Q: The target is the CRISPR-associated endoribonuclease Cas2 from Methanobrevibacter woesei: MNILIIFEMRFKQDTNILTGILDYYGFKKITETSYSTDLSNIEFKELKRKIKEKNIKKGFIMIIPLCKGCYNKIETIGKEILSENKWYVVL

The starting antibody Fv, numbered sequentially along each chain (H: heavy, L: light, no prefix for target residues), is: VH: QVQLVQSGAEVKKPGASVKVSCKASGYGFEDYLYHWVRQAPGQGLEWMGRILPDEGLPKYAPRLQDRVTMTRDTSTSTVYMELSSLRSEDTAVYYCARLKGQYEFYWGQGTTVTVSS VL: DVVMTQSPLSLPVTLGQPASISCKSSQSLPRKLTPPPLNWFQQRPGQSPRRLIYEASKRDSGVPDRFSGSGSGTDFTLKISRVEAEDVGVYYCMQRDQAPWTFGQGTRLEIK

Folding the sequences together gives this model.
Amino acid sequence: MNILIIFEMRFKQDTNILTGILDYYGFKKITETSYSTDLSNIEFKELKRKIKEKNIKKGFIMIIPLCKGCYNKIETIGKEILSENKWYVVL
Amino acid sequence: QVQLVQSGAEVKKPGASVKVSCKASGYGFEDYLYHWVRQAPGQGLEWMGRILPDEGLPKYAPRLQDRVTMTRDTSTSTVYMELSSLRSEDTAVYYCARLKGQYEFYWGQGTTVTVSS
Amino acid sequence: DVVMTQSPLSLPVTLGQPASISCKSSQSLPRKLTPPPLNWFQQRPGQSPRRLIYEASKRDSGVPDRFSGSGSGTDFTLKISRVEAEDVGVYYCMQRDQAPWTFGQGTRLEIK
Repeated sequence: MNILIIFEMRFKQDTNILTGILDYYGFKKITETSYSTDLSNIEFKELKRKIKEKNIKKGFIMIIPLCKGCYNKIETIGKEILSENKWYVVL
Repeated sequence: QVQLVQSGAEVKKPGASVKVSCKASGYGFEDYLYHWVRQAPGQGLEWMGRILPDEGLPKYAPRLQDRVTMTRDTSTSTVYMELSSLRSEDTAVYYCARLKGQYEFYWGQGTTVTVSS
Repeated sequence: DVVMTQSPLSLPVTLGQPASISCKSSQSLPRKLTPPPLNWFQQRPGQSPRRLIYEASKRDSGVPDRFSGSGSGTDFTLKISRVEAEDVGVYYCMQRDQAPWTFGQGTRLEIK
């Protein structure tokens, strides 16, 4: 299943802890505060356990499991300002 | 800098098994995702699978899943790849590779496995 | 499985001249939430592979700016603006969109 993580943290330490966990599971970075990957059910259970164990003090973490059909309907609109020529994904 | 040190070259007969080790130096062995990739002589690269070392959870290439087992030993910071029912076409250099997110992709030195009748 | 097809398979180049390597995927590598999950690796003679490019166009740490990647959908390109002697080796594209992750067959870059 595809997992989308959206978060906002008050403390940089909590951000680094969370992004370290997400990087370990092979998440791809969307923005500084959003990540996604495909995980099995077992891997997803372990991810949630690890995040909960860290006792994030200030902020939120939104964990959004997406079915394949819903993931395939995602559309991205926007232009990348800091890289080369424009590229857009239309799903 | 992180180093991945693999076990030495092996010669095996058809039908045998081989277990290649990959030891990670430095901190954070359990913080990194490990891949196995092989390269037959004069050929390209083939992804075999990967393991999440903290949980010990592998994911295998479907073509190999019936013959490959990936494990780890957290006390020695080592991942293992075992390939059973060896065939001559399994003769290759076997690489472990370390991945964490988008930023770290390091390779071991390779382990030559020769399967000869 | 997604089949990755590289061209050319052999690329002789004069020192200081540009080089271009094509990689085509059998299925679109769509950019849903991230840039296309396409990597380029360099393997110098007798060495392990090294990643050059990730997400189709982003250079890995320590990769010279003469290397650039581009492309989308099914068509991707690695370019070297000025080939140096140290660039000799085999170049592989790899897709990470679907398991199993698959490589192109490789392009051997040689100096004329």

A: All structures and binding outcomes here are computational estimates, and none has been measured.

Q: Does the L:P37S variant retain less affinity than the starting design?

A: No, it is predicted to hold more, and becomes the reference. Proline and serine alike only graze K28 from CDR-L1, but H:Q102 now rests against that lysine and L:D97 forms a salt bridge with it. Removing the rigid proline may let nearby loops settle.

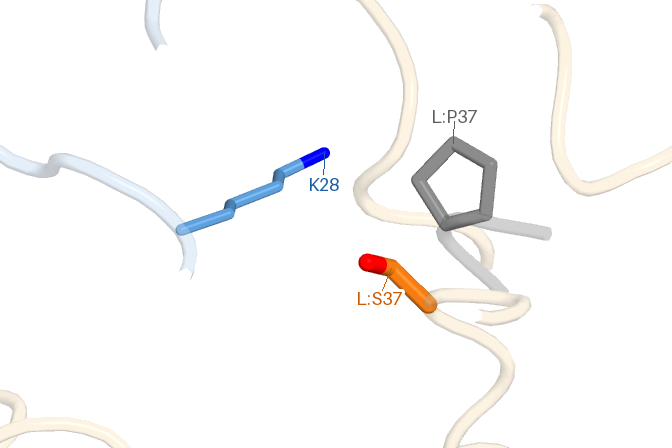
L:P37S beside K28, with the old side chain gray, the new one orange and target residues blue. Here and below, any dashes link polar atoms that lie close in one sampled model; the description keeps to bonds found in a majority of the models.

Q: True or false: H:E55D/L:R96N would boost affinity.

A: False; predicted affinity drops steeply, and no reliable pose emerges. In the reference, H:E55 hydrogen-bonds to Y24 and Y25 and pairs with K50, while L:R96 bonds to K28 through its backbone. The shorter aspartate may not reach its partners, though either swap could be responsible.

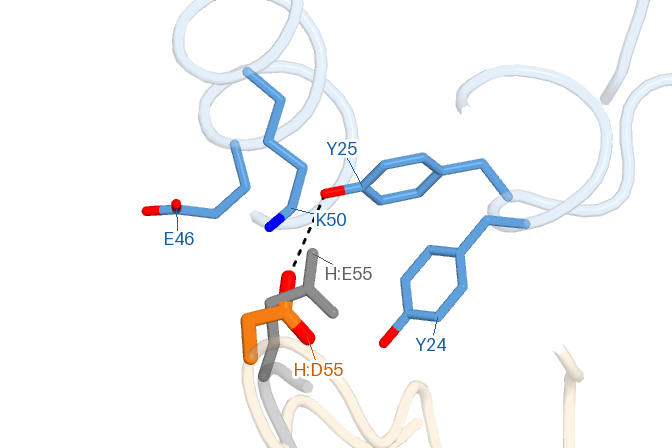
H:E55D with Y24, Y25, E46 and K50.

Q: How does predicted affinity change with H:Y32N/H:Q102H/L:A56V?

A: It falls. The swapped positions explain little: H:32 still brushes Y24, H:102 still lies against K28, and L:56 stays off the target. The cost may be indirect, since contacts from H:D54 to Y24, L:K32 to I74 and L:R96 to K28 disappear.

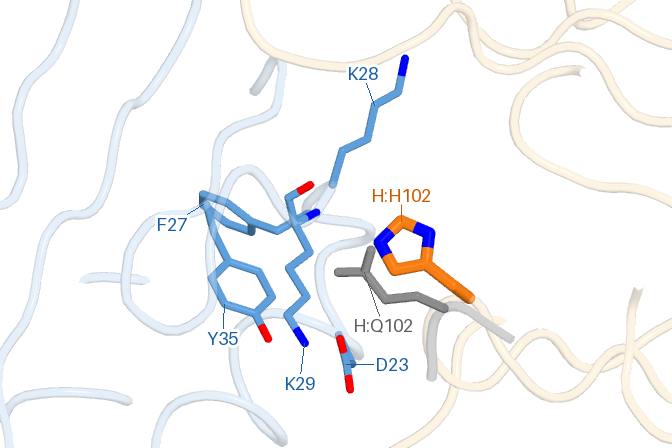
H:Q102H near D23, F27, K28 and K29.

Q: Is L:S57N favourable or unfavourable for binding?

A: Neither; it is predicted to be about neutral, so the reference stands. Neither side chain makes lasting contact with the target from this CDR-L2 position.

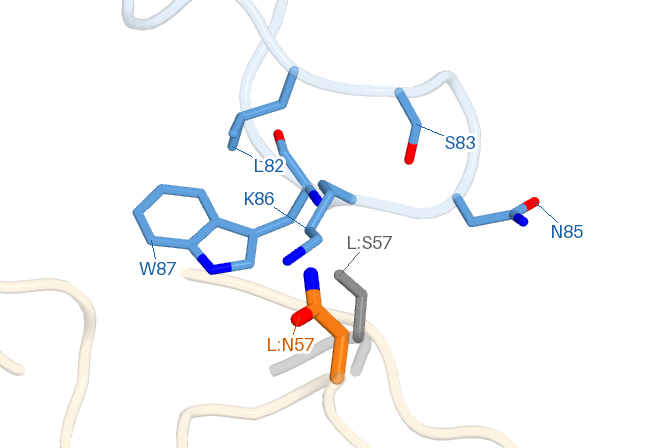
L:S57N with S83, N85, K86 and W87.

Q: Could H:R50A/H:K59R/L:R96S strengthen binding?

A: Yes, predicted binding improves greatly, and all three swaps carry forward. Within CDR-H2, the salt bridge to E43 passes from H:R50 to H:R59, where lysine had hardly reached the target. L:S96 keeps the backbone bond to K28, which needs no arginine.

The pose also shifts: H:D31 meets N16 and I17, and H:L33 meets D23, while H:L52 leaves Y25 and E43. Relocating the arginine may allow a better seating, but no swap can take sole credit.

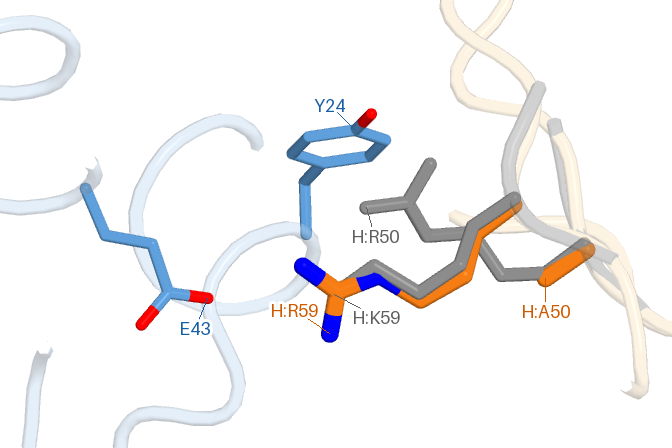
H:K59R and H:R50A near Y24 and E43, with the old binder laid onto the new pose.

Q: Is H:Y103R/L:R31T/L:L33F harmful or helpful?

A: Very harmful, by prediction. H:103 gives up its packing against K29. In CDR-L1, threonine loses the arginine's hydrogen bonds to T37 and the backbones of G26 and S36, probably for lack of reach. L:F33 keeps the leucine's contacts with I30, Y71 and I74, so the visible losses point more toward the other two swaps.

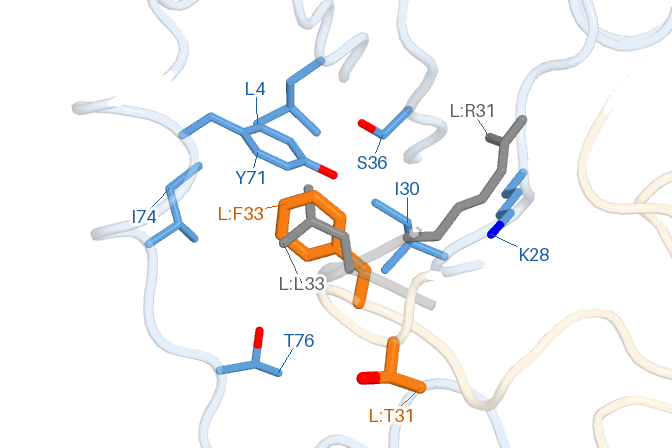
L:L33F and L:R31T with K28, I30, S36, Y71 and I74.

Q: Does the H:D31Y variant retain less affinity than the reference?

A: No, it is modelled to hold more, and becomes the new reference. Both residues lie against N16 and I17 on a target helix, so the contacts do not explain the gain. CDR-H1 may benefit from shedding a charge beside the nonpolar I17.

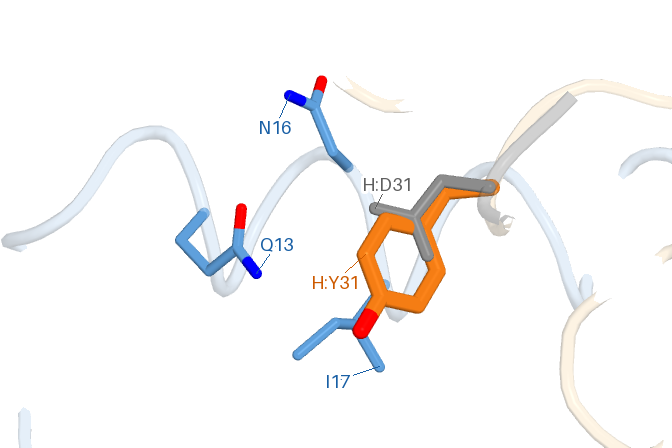
H:D31Y beside Q13, N16 and I17.

Q: True or false: H:D54S would boost affinity.

A: False; computed affinity stays about level, and the swap is not kept. A salt bridge to K54 goes, but H:L52 and H:E55 reach I21, and H:E55 moves clear of the like-charged E53. These changes may cancel.

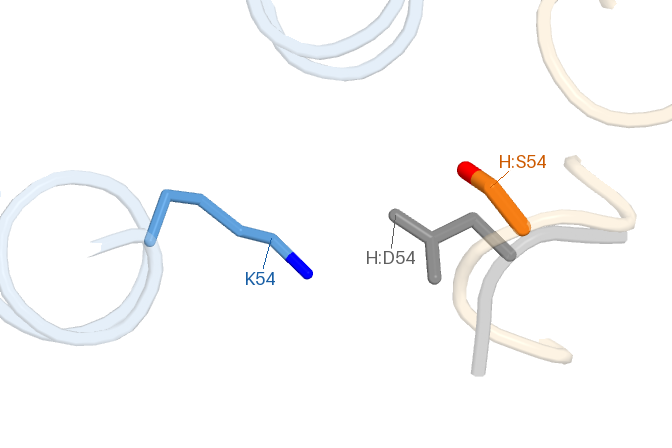
H:D54S with K54.

Q: Describe the change in predicted affinity from H:L33G/H:K100G/H:G101P.

A: It falls sharply, leaving no dependable pose. In the reference, H:L33 sits against D23 and Y24, H:K100 bonds to N16 and T19, and the H:G101 backbone bonds to D23. Glycines remove two of those side chains, and proline cannot donate a backbone hydrogen bond, so each swap could contribute.

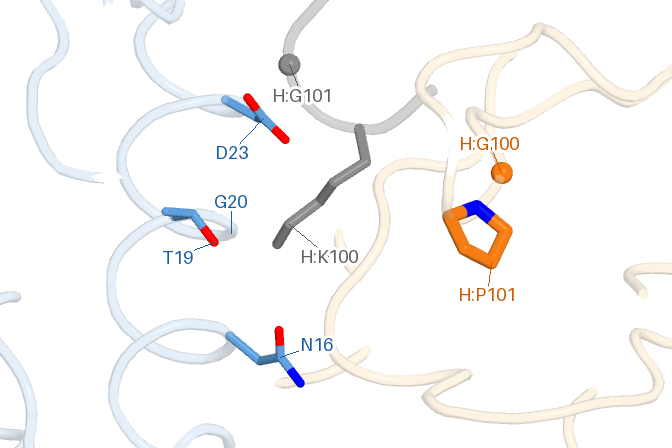
H:K100G and H:G101P laid onto the earlier pose, near N16, T19, G20 and D23.

Q: State whether H:Q102S/L:T34Y/L:S37Y is favourable or unfavourable.

A: Neither; predicted binding is similar, and the reference stays. H:102 loses its bond to the K29 backbone, but L:Y37 supplies one, and both tyrosines lean on K28. Meanwhile L:R31 loses its bonds to G26 and S36. It looks like an even trade.

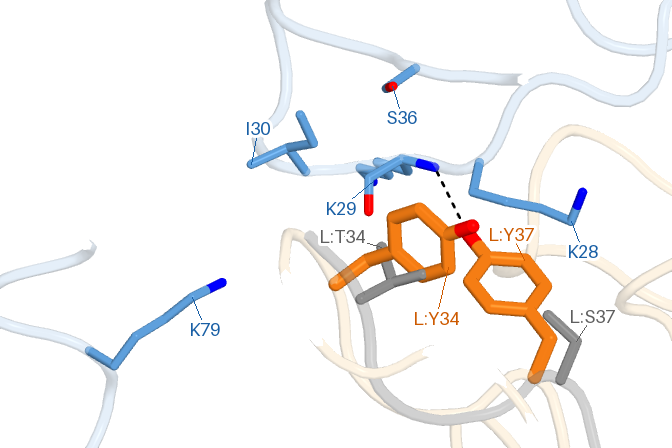
L:T34Y and L:S37Y around K28, K29, I30 and S36.

Q: Could H:G101A/L:K32R boost binding?

A: No, binding is expected to stay roughly level, and neither swap is kept. Alanine preserves the backbone bond to D23 and adds contact with K29. Arginine, like lysine, bonds to the backbones of N72 and I74, suggesting that either long, positive donor suits this spot.

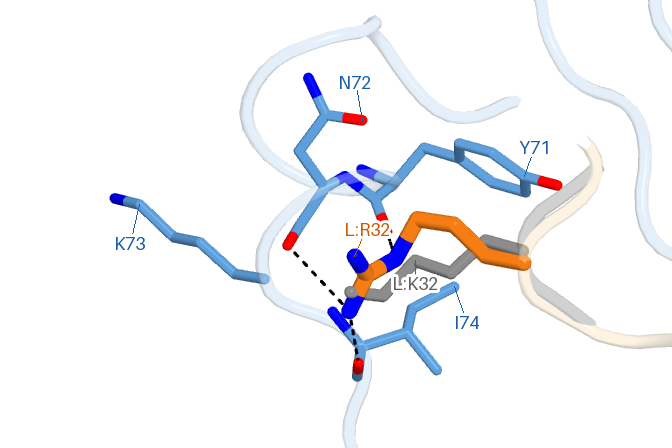
L:K32R with Y71, N72, K73 and I74.

Q: Is H:P58T/H:L99T harmful or helpful?

A: Helpful, according to the prediction, and both swaps enter the reference. H:58 keeps its backbone bond to Y24, while H:99 loses only a faint contact with D23. Elsewhere H:Y31 gains Q13 and H:L33 leaves D23. The loops may be adjusting, but the contacts offer no clear cause.

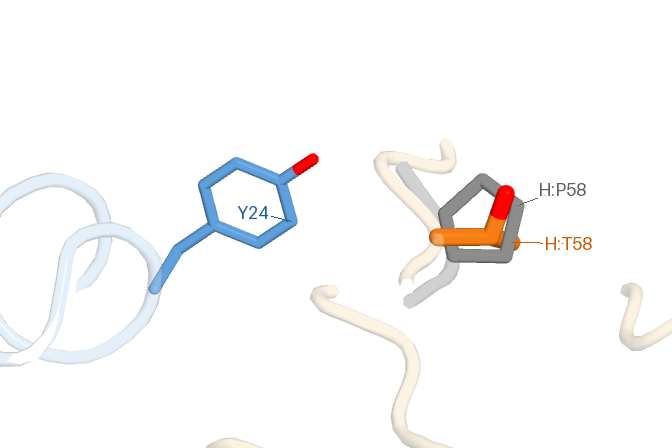
H:P58T beside Y24.

Q: Does the H:K100R/L:L33H/L:K58V variant retain less affinity than the reference?

A: Yes, it is predicted to retain far less. H:100 switches its hydrogen bond from T19 to N16, and H:Y31 loses Q13. L:H33 gains a bond to the Y71 backbone but loses I30, and its polar ring may suit this hydrophobic patch poorly. L:58 has no stable contact either way.

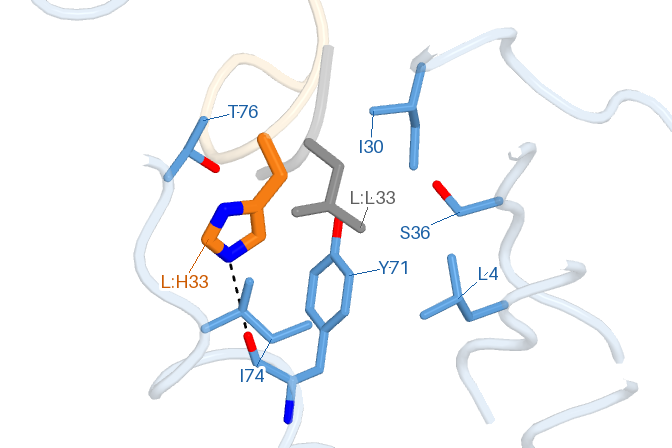
L:L33H among L4, I30, Y71 and I74.

Q: True or false: L:R31E/L:T34W/L:K58S would boost affinity.

A: False; modelled affinity goes far down. L:E31 loses the arginine's contacts with G26, S36 and K28, plausibly because glutamate cannot donate hydrogen bonds to backbone carbonyls. The bulky L:W34 trades I30 for K28, S36 and T37 and may share the blame. L:58 remains off the interface.

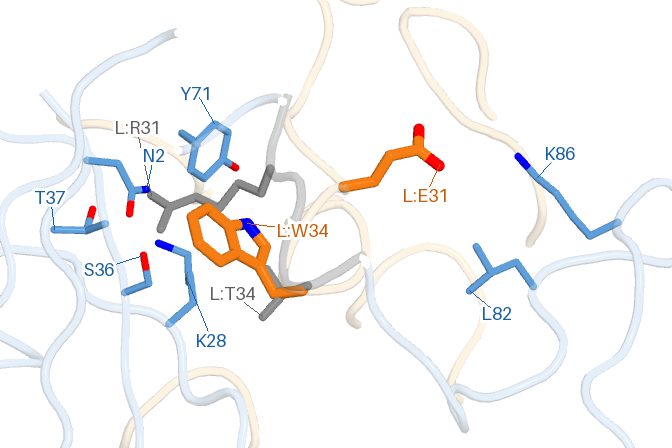
L:T34W and L:R31E near K28, S36, T37 and Y71.

Q: What happens to predicted affinity with H:Y31S?

A: It holds about steady, and tyrosine stays. Serine keeps contact with N16 but loses Q13 and I17, while H:L52 gains I21. This suggests the earlier gain here owes more to removing aspartate than to adding a ring.

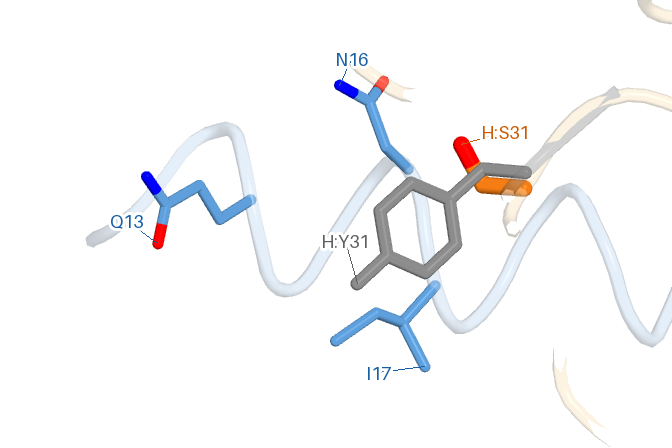
H:Y31S with Q13, N16 and I17.

Q: Is H:Q102E favourable or unfavourable?

A: Neither; it looks neutral in the prediction and is not kept. Glutamate forms a salt bridge with K28 but gives up the glutamine's contacts with K29, and H:R59 loses its bond to Y24. The new charge pair seems only to offset those losses.

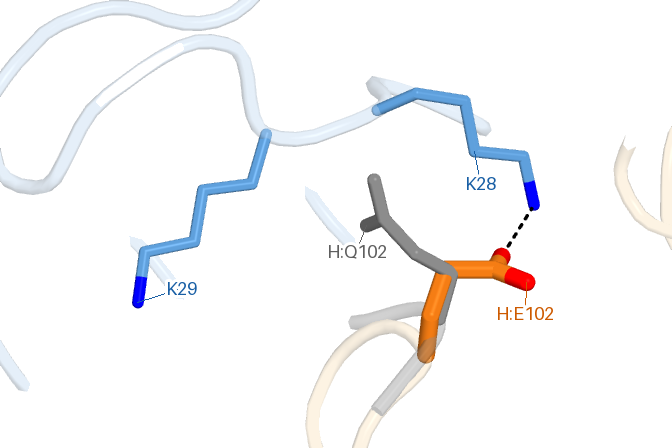
H:Q102E beside K28 and K29.

Q: Which design ranks best overall?

A: The one carrying H:D31Y/H:R50A/H:P58T/H:K59R/H:L99T/L:P37S/L:R96S, which is predicted to bind far better than the start, with a confidently modelled interface: VH: QVQLVQSGAEVKKPGASVKVSCKASGYGFEYYLYHWVRQAPGQGLEWMGAILPDEGLTRYAPRLQDRVTMTRDTSTSTVYMELSSLRSEDTAVYYCARTKGQYEFYWGQGTTVTVSS VL: DVVMTQSPLSLPVTLGQPASISCKSSQSLPRKLTPPSLNWFQQRPGQSPRRLIYEASKRDSGVPDRFSGSGSGTDFTLKISRVEAEDVGVYYCMQSDQAPWTFGQGTRLEIK

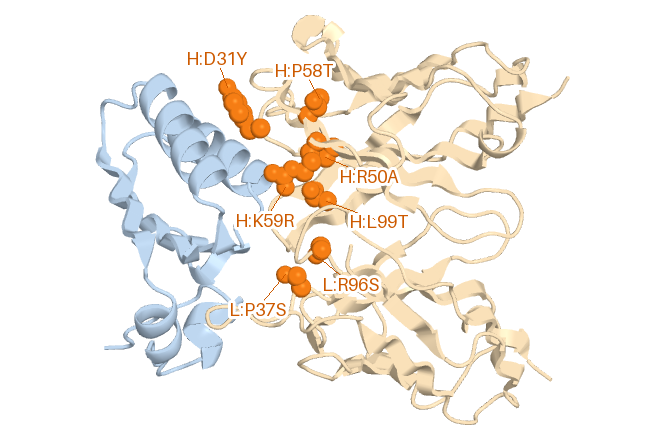
The final complex, with the target pale blue, the binder pale orange and side chains that differ from the start as orange spheres.

Q: What does this target want from a binder?

A: In CDR-L1, the predictions favour long, positive hydrogen-bond donors facing target backbone: arginine at L:31 for G26 and S36, and lysine or arginine at L:32 for N72 and I74. Hydrophobic leucine at L:33 covers I30, Y71 and I74, and serine beats proline at L:37.

On the heavy chain, they favour leucines at H:33, H:52 and H:57 around Y24, and glutamate at H:55 for K50 and K54. H:R59, alongside a small H:A50, ends up bonding to the Y24 backbone. CDR-H3 holds T19 with lysine at H:100, D23 with glycine or alanine at H:101, and K29 and N85 with tyrosine at H:103. An uncharged residue suits H:31, while H:54 and H:102 tolerate some change.

The predictions disfavour shortening H:E55, stripping side chains or adding proline around D23, replacing L:R31, and making L:33 polar. Each of those warnings comes from combined swaps, so the individual blame is inferred.